The target is a small basic protein from bacteria. Its binding site is a helical surface rich in lysine, with acidic, polar, aliphatic and aromatic side chains set among the positive charges.

Target sequence: MGRNKKLRKRVAGLEEQITLHRAKIAHERMESAPDRQLLRKWAKDITVWEKQIARLKAKLPGKGEKK

The starting design is a 94-residue minibinder: QSMAELILKEFYVLLEGLVELLKEARELREKGEDAEETERKIASYADEIAFDYKLVEKRDPEEARKAKEKALEAVKRNSPDGKSYEKLKKAMNQ

This is the structural model for those sequences.
Amino acid sequence: MGRNKKLRKRVAGLEEQITLHRAKIAHERMESAPDRQLLRKWAKDITVWEKQIARLKAKLPGKGEKK
Amino acid sequence: QSMAELILKEFYVLLEGLVELLKEARELREKGEDAEETERKIASYADEIAFDYKLVEKRDPEEARKAKEKALEAVKRNSPDGKSYEKLKKAMNQ
Repeated sequence: MGRNKKLRKRVAGLEEQITLHRAKIAHERMESAPDRQLLRKWAKDITVWEKQIARLKAKLPGKGEKK
Repeated sequence: QSMAELILKEFYVLLEGLVELLKEARELREKGEDAEETERKIASYADEIAFDYKLVEKRDPEEARKAKEKALEAVKRNSPDGKSYEKLKKAMNQ
């Protein structure tokens, strides 16, 4: 598998993880007594993964950095 | 969708990523290249998988048991020195 294909697959996996985390956060917020520690953890996970996605995308051909 | 179903879906996405990282680490070491960054990602994925396992266990113990077996088997097959397998097993059992 080529390097760019591996990177795109990795990005897609991280994006799916973020989508699932957002769904879990939405579901937990509808509970009568939402777990605030869990919500904080899930929000932090998303932030970490968004940074990873940005770093991986910078290695791909095309626009790397916004002006 | 139930919370358990959402967590399990993420669990299996994470497991797929962990297996890919394990293969990457093996490739780097066979080439004599530094795998330290990849190993750190492996540890992070293992911790997140174990965290999800514990959440599912509270909600649907039978599905959690099946997921644990699948994860340990997949990691064992991709952990020739056994370190990643033992780390995941320990994390899931704590």

All structures here are computed, and every binding outcome is a prediction from a modeled interface, not a measurement.

In the starting model, binder helix 1 runs along the target, with Met3 near target His27 and Glu27 near target Lys6. Helix 2 brings binder Glu48 and Phe51 against target Lys41. Each trial applies swaps to the parent sequence, the best design so far, and is compared with it.

## Trial 1

For the Glu27Gln/Arg59Tyr variant, predicted affinity declines sharply. In the parent sequence, Glu27 forms a salt bridge with target Lys6, while Arg59 on helix 2 only grazes target Glu28. Glutamine has a similar shape to glutamate but no charge, so it may hold the lysine less well. The variant cannot be placed reliably on the target, however, and neither swap can be singled out.

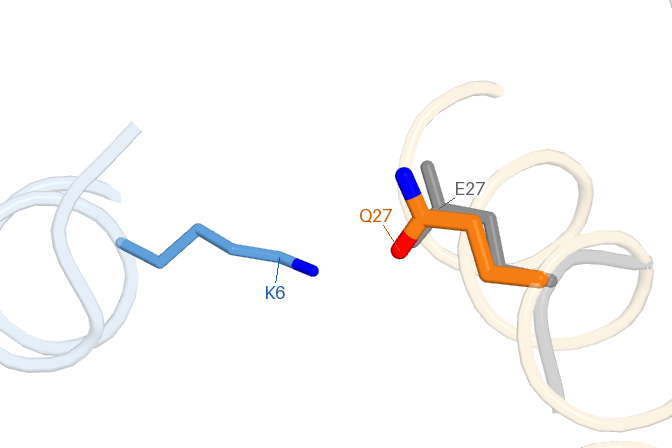
Binder Glu27Gln beside target Lys6, with the old side chain gray, the new one orange and the target blue. In every panel, a dashed line is a polar contact in that particular model; a bond that most other predictions lack is treated as absent in the text.

## Trial 2

If the binder takes on Glu37Met/Phe51Asp, its engagement with the target is expected to be severely impaired. On binder helix 2, Glu37 has no consistent contact, whereas Phe51 rests against target Leu38 and Lys41. No dependable complex emerges, but replacing a broad nonpolar ring with a short charged group plausibly removes that packing.

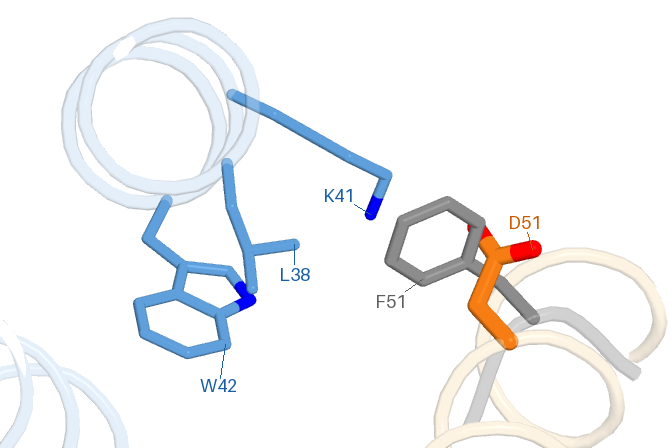
Binder Phe51Asp with target Leu38, Lys41 and Trp42.

## Trial 3

Glu20Gln/Phe51Tyr, compared with the parent sequence, is predicted to reduce affinity greatly. Binder Glu20 gives up the charge that pairs with target Lys9. Tyrosine keeps the ring at binder position 51 but adds a hydroxyl, which may be poorly accommodated near target Leu38. Both explanations are tentative because the variant's binding mode is uncertain.

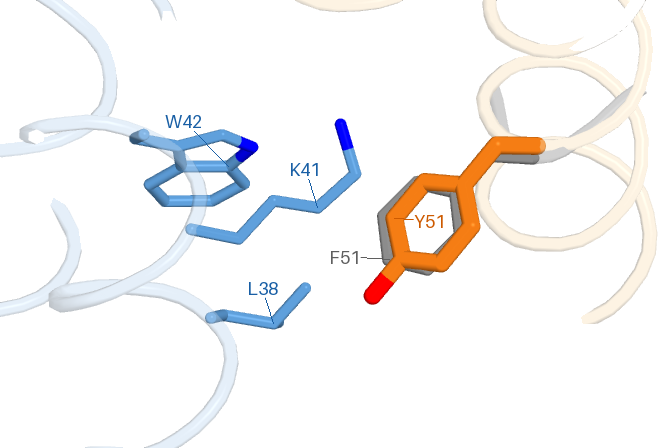
Binder Phe51Tyr with target Leu38, Lys41 and Trp42.

## Trial 4

As a result of Met3Trp/Asp52Gln, computed affinity decreases steeply. The binder's flexible Met3 fits among target Lys24, His27, Glu28 and Trp42, and its Asp52 lies at the edge of contact with target Lys24. A rigid indole may be too bulky here, and glutamine removes a negative charge near the lysine. There is no reliable model to distinguish these effects.

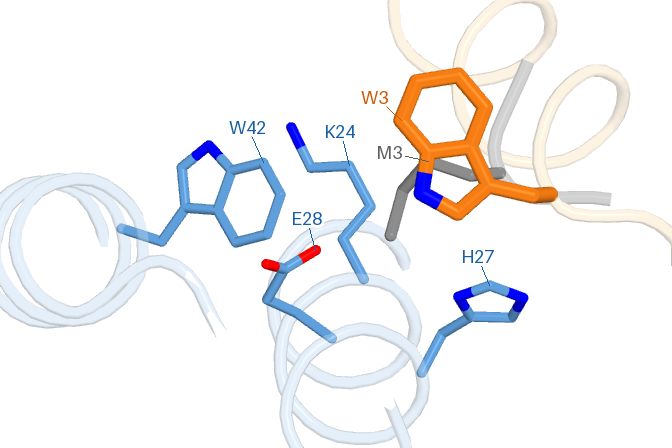
Binder Met3Trp with target Lys24, His27, Glu28 and Trp42.

## Trial 5

With Leu6Tyr/Ile7Val, predicted binding goes far down. On binder helix 1, Leu6 lies against target Ala23, Lys24 and His27, while Ile7 brushes Lys24. The variant's placement is unresolved, although the larger tyrosine could crowd the closely apposed helices. The starting design remains the parent sequence.

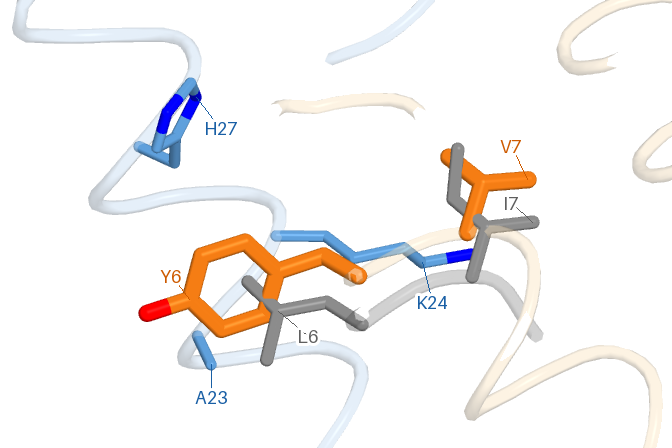
Binder Leu6Tyr/Ile7Val with target Ala23, Lys24 and His27.

## Trial 6

For the Tyr45Asp/Glu48Tyr variant, predicted affinity improves. Binder Glu48 on helix 2 forms a salt bridge with target Lys41 but also sits close to the like charge of target Asp45. Its replacement, Tyr48, packs against target His21, Lys41, Asp45 and Trp49, and hydrogen-bonds to His21 and Asp45. Added packing and relief of repulsion probably outweigh the lost salt bridge.

At binder position 45, tyrosine skims target Arg10, Leu14 and Gln17, and aspartate has no persistent partner. Its charge might still suit the basic target, so the gain cannot be assigned to Tyr48 alone. Both swaps enter the parent sequence.

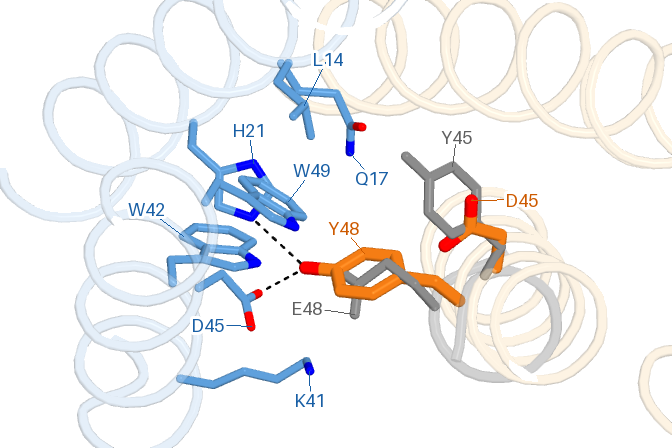
Binder Tyr45Asp/Glu48Tyr with target Leu14, Gln17, His21, Lys41, Trp42, Asp45 and Trp49.

## Trial 7

If the binder takes on Leu6Val/Lys41Gln, its engagement is expected to be greatly enhanced. The smaller Val6 retains packing with target Lys24 but gives up Ala23 and His27. On helix 2, binder Lys41 lies marginally against target Arg10, another positive residue, whereas neutral Gln41 hydrogen-bonds to target Gln52.

The wider interface also adjusts. Binder Ile7 now packs against target Lys24, and salt bridges join binder Lys9 to target Glu16 and binder Asp52 to target Lys24. Binder Tyr48 loses its contacts with target His21 and its hydrogen bond to target Asp45. Less bulk and less repulsion may together let the helices settle more favorably. Both swaps are carried forward.

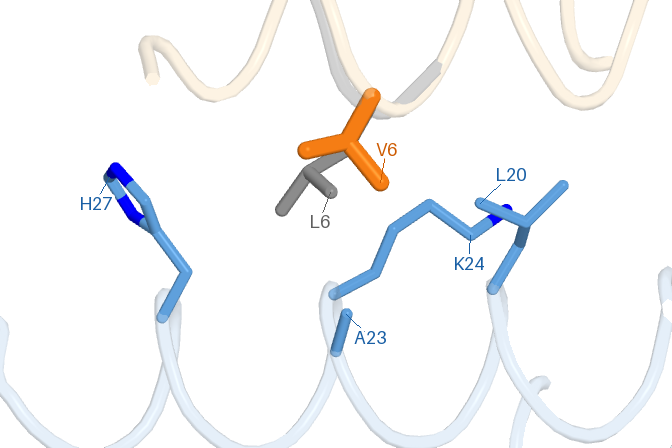
Binder Leu6Val with target Leu20, Ala23, Lys24 and His27.

## Trial 8

Gly17Asn/Tyr48Asn, compared with the new parent sequence, is predicted to reduce affinity substantially. Binder Asn48 hydrogen-bonds to target Lys41 but lacks the tyrosine's packing against target Asp45 and Trp49, suggesting that a small amide is a poor substitute for the ring. Binder position 17 has no stable contact in either form. Elsewhere, binder Met3 separates from target Trp42, and binder Lys9 loses its salt bridge.

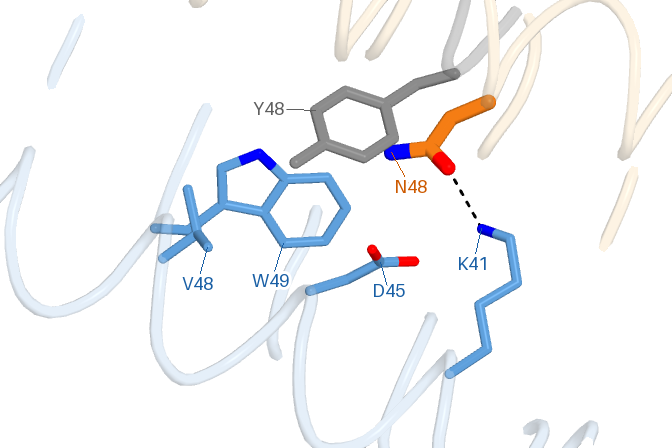
Binder Tyr48Asn with target Lys41, Asp45, Val48 and Trp49.

## Trial 9

As a result of Leu14Ala/Leu55Ile, modeled affinity decreases sharply. Binder Leu14 on helix 1 leans on target Gln17, while Leu55 on helix 2 only just reaches target Leu38 and Trp42. Alanine removes nonpolar surface, and β-branched isoleucine may pack differently within the binder. Without a trustworthy complex, either remains a possible cause.

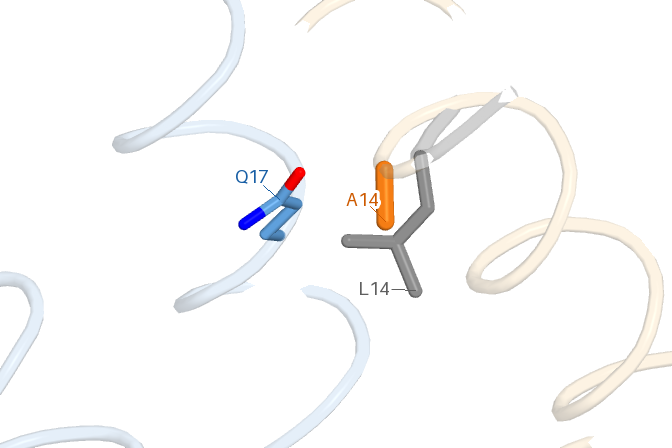
Binder Leu14Ala beside target Gln17.

## Trial 10

With Gln41Lys/Phe51Ala, predicted binding goes down steeply. Restoring binder Lys41 forfeits the hydrogen bond to target Gln52, and Ala51 no longer packs against target Leu38 and Lys41. Salt bridges to target Lys6, Arg10 and Glu16 also disappear. Helix 1 gains some packing, apparently too little to compensate.

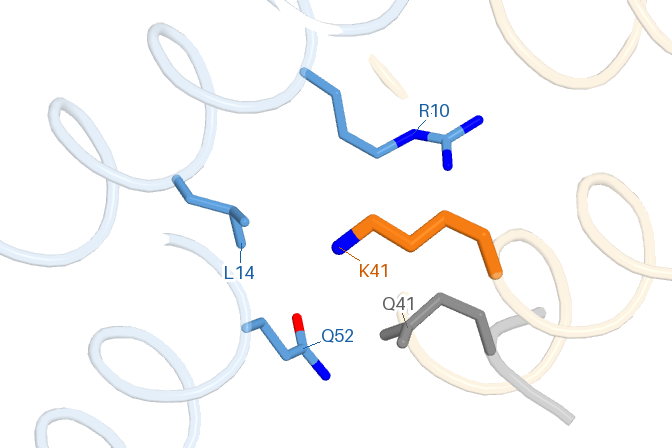
Binder Gln41Lys with target Arg10, Leu14 and Gln52.

## Trial 11

For the Glu10Ile/Glu20Arg variant, computed affinity declines greatly. Binder Glu10 on helix 1 packs against target Leu20, hydrogen-bonds to His21 and forms a salt bridge with Lys24. Isoleucine touches the same residues but supplies no polar bonds. Binder Arg20 loses the glutamate's pairing with target Lys9. Both swaps make the binder more positive, which probably suits this basic surface poorly.

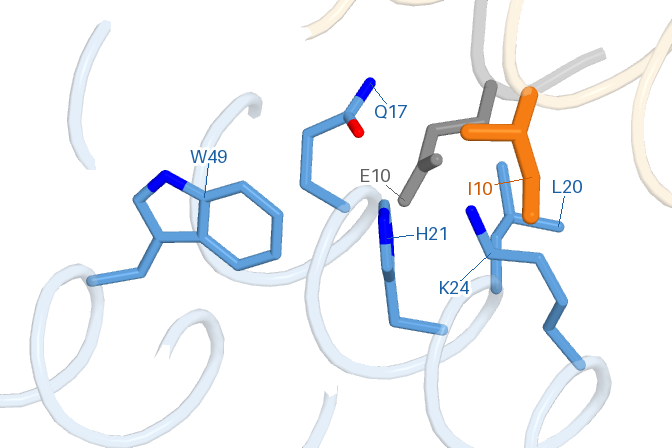
Binder Glu10Ile with target Gln17, Leu20, His21, Lys24 and Trp49.

## Trial 12

If the binder takes on Gly17Asn/Arg40Ala, its engagement is expected to be strongly impaired. Neither binder position holds a steady contact, although Asn17 on helix 1 grazes target Gly13. The salt bridge from binder Lys9 to target Glu16 is lost, but the local contacts do not explain so large a decline.

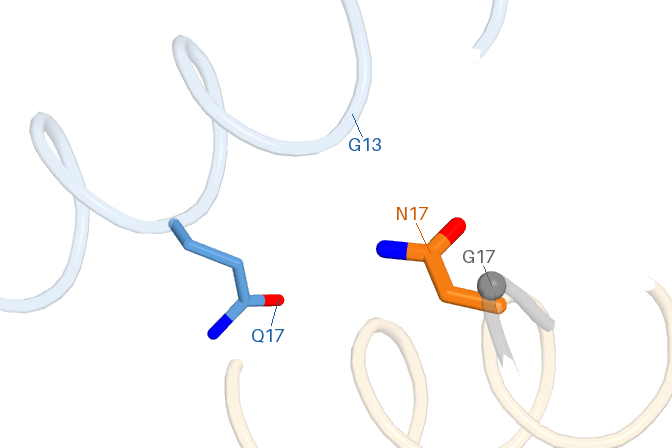
Binder Gly17Asn with target Gly13 and Gln17.

## Trial 13

Glu10Pro/Glu24Asp, compared with the parent sequence, is predicted to reduce affinity severely. Binder Pro10 packs against target Leu20 and Lys24 and makes a backbone hydrogen bond to Gln17, but the glutamate's polar bonds to His21 and Lys24 are gone. Proline may also strain helix 1. Farther along that helix, the acid at position 24 switches its salt bridge from target Arg10 to Lys6.

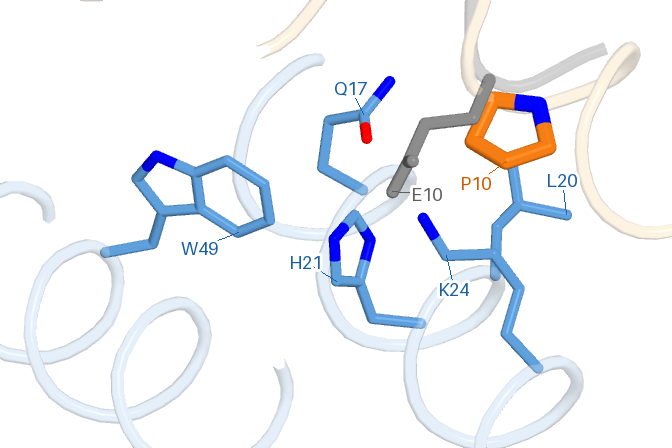
Binder Glu10Pro with target Gln17, Leu20, His21, Lys24 and Trp49.

## Trial 14

As a result of Met3Asn/Glu10Thr, predicted affinity decreases by a wide margin. Binder Asn3 hydrogen-bonds to target Glu28 in place of methionine's extensive packing. Binder Thr10 lies against target Leu20, His21 and Lys24 and hydrogen-bonds to the lysine, but cannot form a salt bridge. These short, neutral side chains seem unable to repay what is lost.

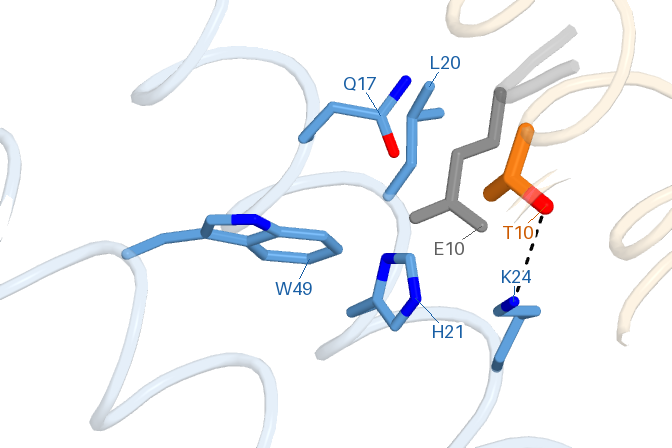
Binder Glu10Thr with target Gln17, Leu20, His21, Lys24 and Trp49.

## Trial 15

With Glu10Lys/Glu20Met, computed binding goes far down. The swaps remove the binder's acidic partners at these positions for target Lys24 and Lys9, and Lys10 would bring a positive charge toward target Lys24. An electrostatic mismatch is plausible, though modeling yields no credible bound arrangement to confirm it.

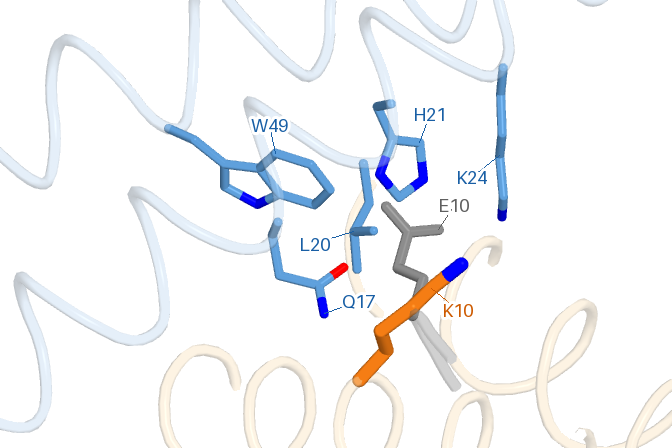
Binder Glu10Lys with target Gln17, Leu20, His21, Lys24 and Trp49.

## Trial 16

For the Leu14Val/Glu24Asp variant, modeled affinity declines sharply. Binder Val14 still meets target Gln17, and Asp24 pairs with target Lys6 as well as Arg10, so the local contacts do not account for the result. Elsewhere, new polar bonds appear, but binder Met3 loses target Trp42 and binder Lys9 loses target Glu16. A shift in the seating of helix 1 may contribute.

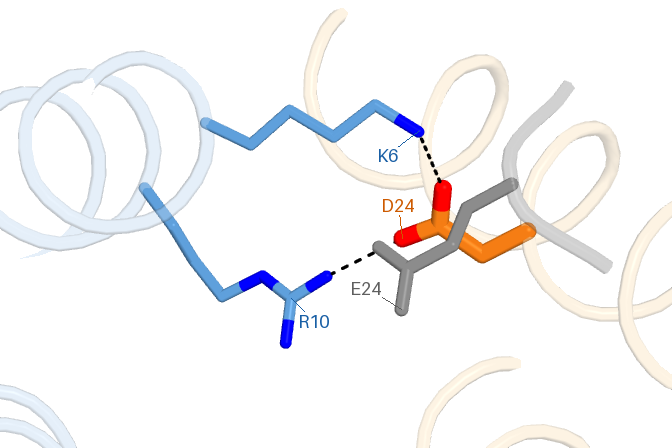
Binder Glu24Asp with target Lys6 and Arg10.

## Trial 17

If the binder takes on Gln1Glu/Glu10Asp, its engagement is expected to be greatly impaired. Binder position 1, in the terminal loop, only brushes target His27 with either residue. Binder Asp10 keeps the packing with target Leu20 and the salt bridge with Lys24 but lacks the hydrogen bond to His21. Binder Lys9 again loses its salt bridge. Reach may therefore matter alongside charge at position 10, although that swap is not tested alone.

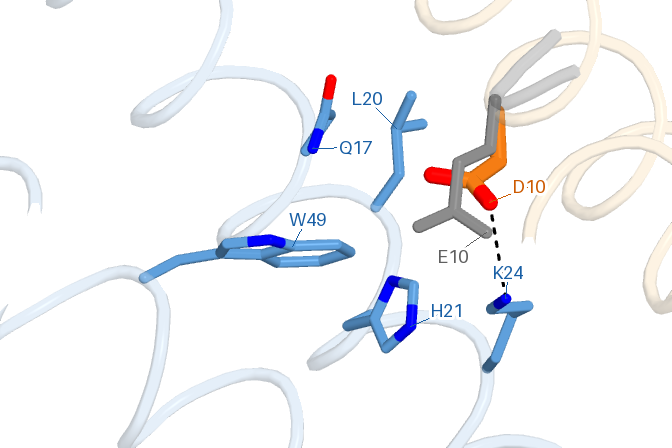
Binder Glu10Asp with target Gln17, Leu20, His21, Lys24 and Trp49.

## Resulting design and target preferences

The best design overall comes from trial 7. It carries Leu6Val/Lys41Gln/Tyr45Asp/Glu48Tyr and is predicted to bind far better than the start, with a confidently modeled interface.

Final sequence: QSMAEVILKEFYVLLEGLVELLKEARELREKGEDAEETERQIASDADYIAFDYKLVEKRDPEEARKAKEKALEAVKRNSPDGKSYEKLKKAMNQ

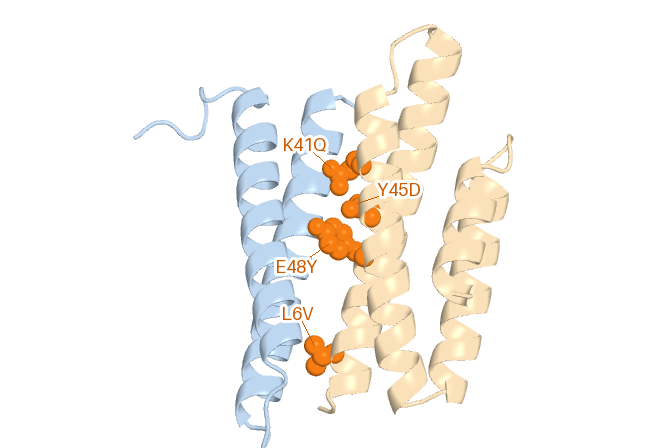
The final complex, with the target pale blue, the binder pale orange and the side chains that differ from the start as orange spheres.

Because every trial combines swaps, preferences at single positions are inferences. On binder helix 1, the predictions favor glutamates at positions 10, 20, 24 and 27, facing target Lys24, Lys9, Arg10 and Lys6, respectively. Glu10 also hydrogen-bonds to target His21, and every variant replacing it fares much worse. Binder Lys9 supplies the opposite charge for target Glu16, a pairing lost in many poorer variants. Packing comes from flexible Met3, compact Val6 and aliphatic Ile7, Val13 and Leu14.

On helix 2, the predictions favor aromatic rings, with Tyr48 against target Asp45 and Trp49, and Phe51 against target Leu38 and Lys41. These are flanked by neutral Gln41, which hydrogen-bonds to target Gln52, and acidic Asp52, which pairs with target Lys24. They argue against neutralizing, reversing or shortening the binder's interface glutamates, placing large rings at positions 3 or 6, shrinking the side chains at positions 3, 14, 48 or 51, and replacing Gly17 with asparagine.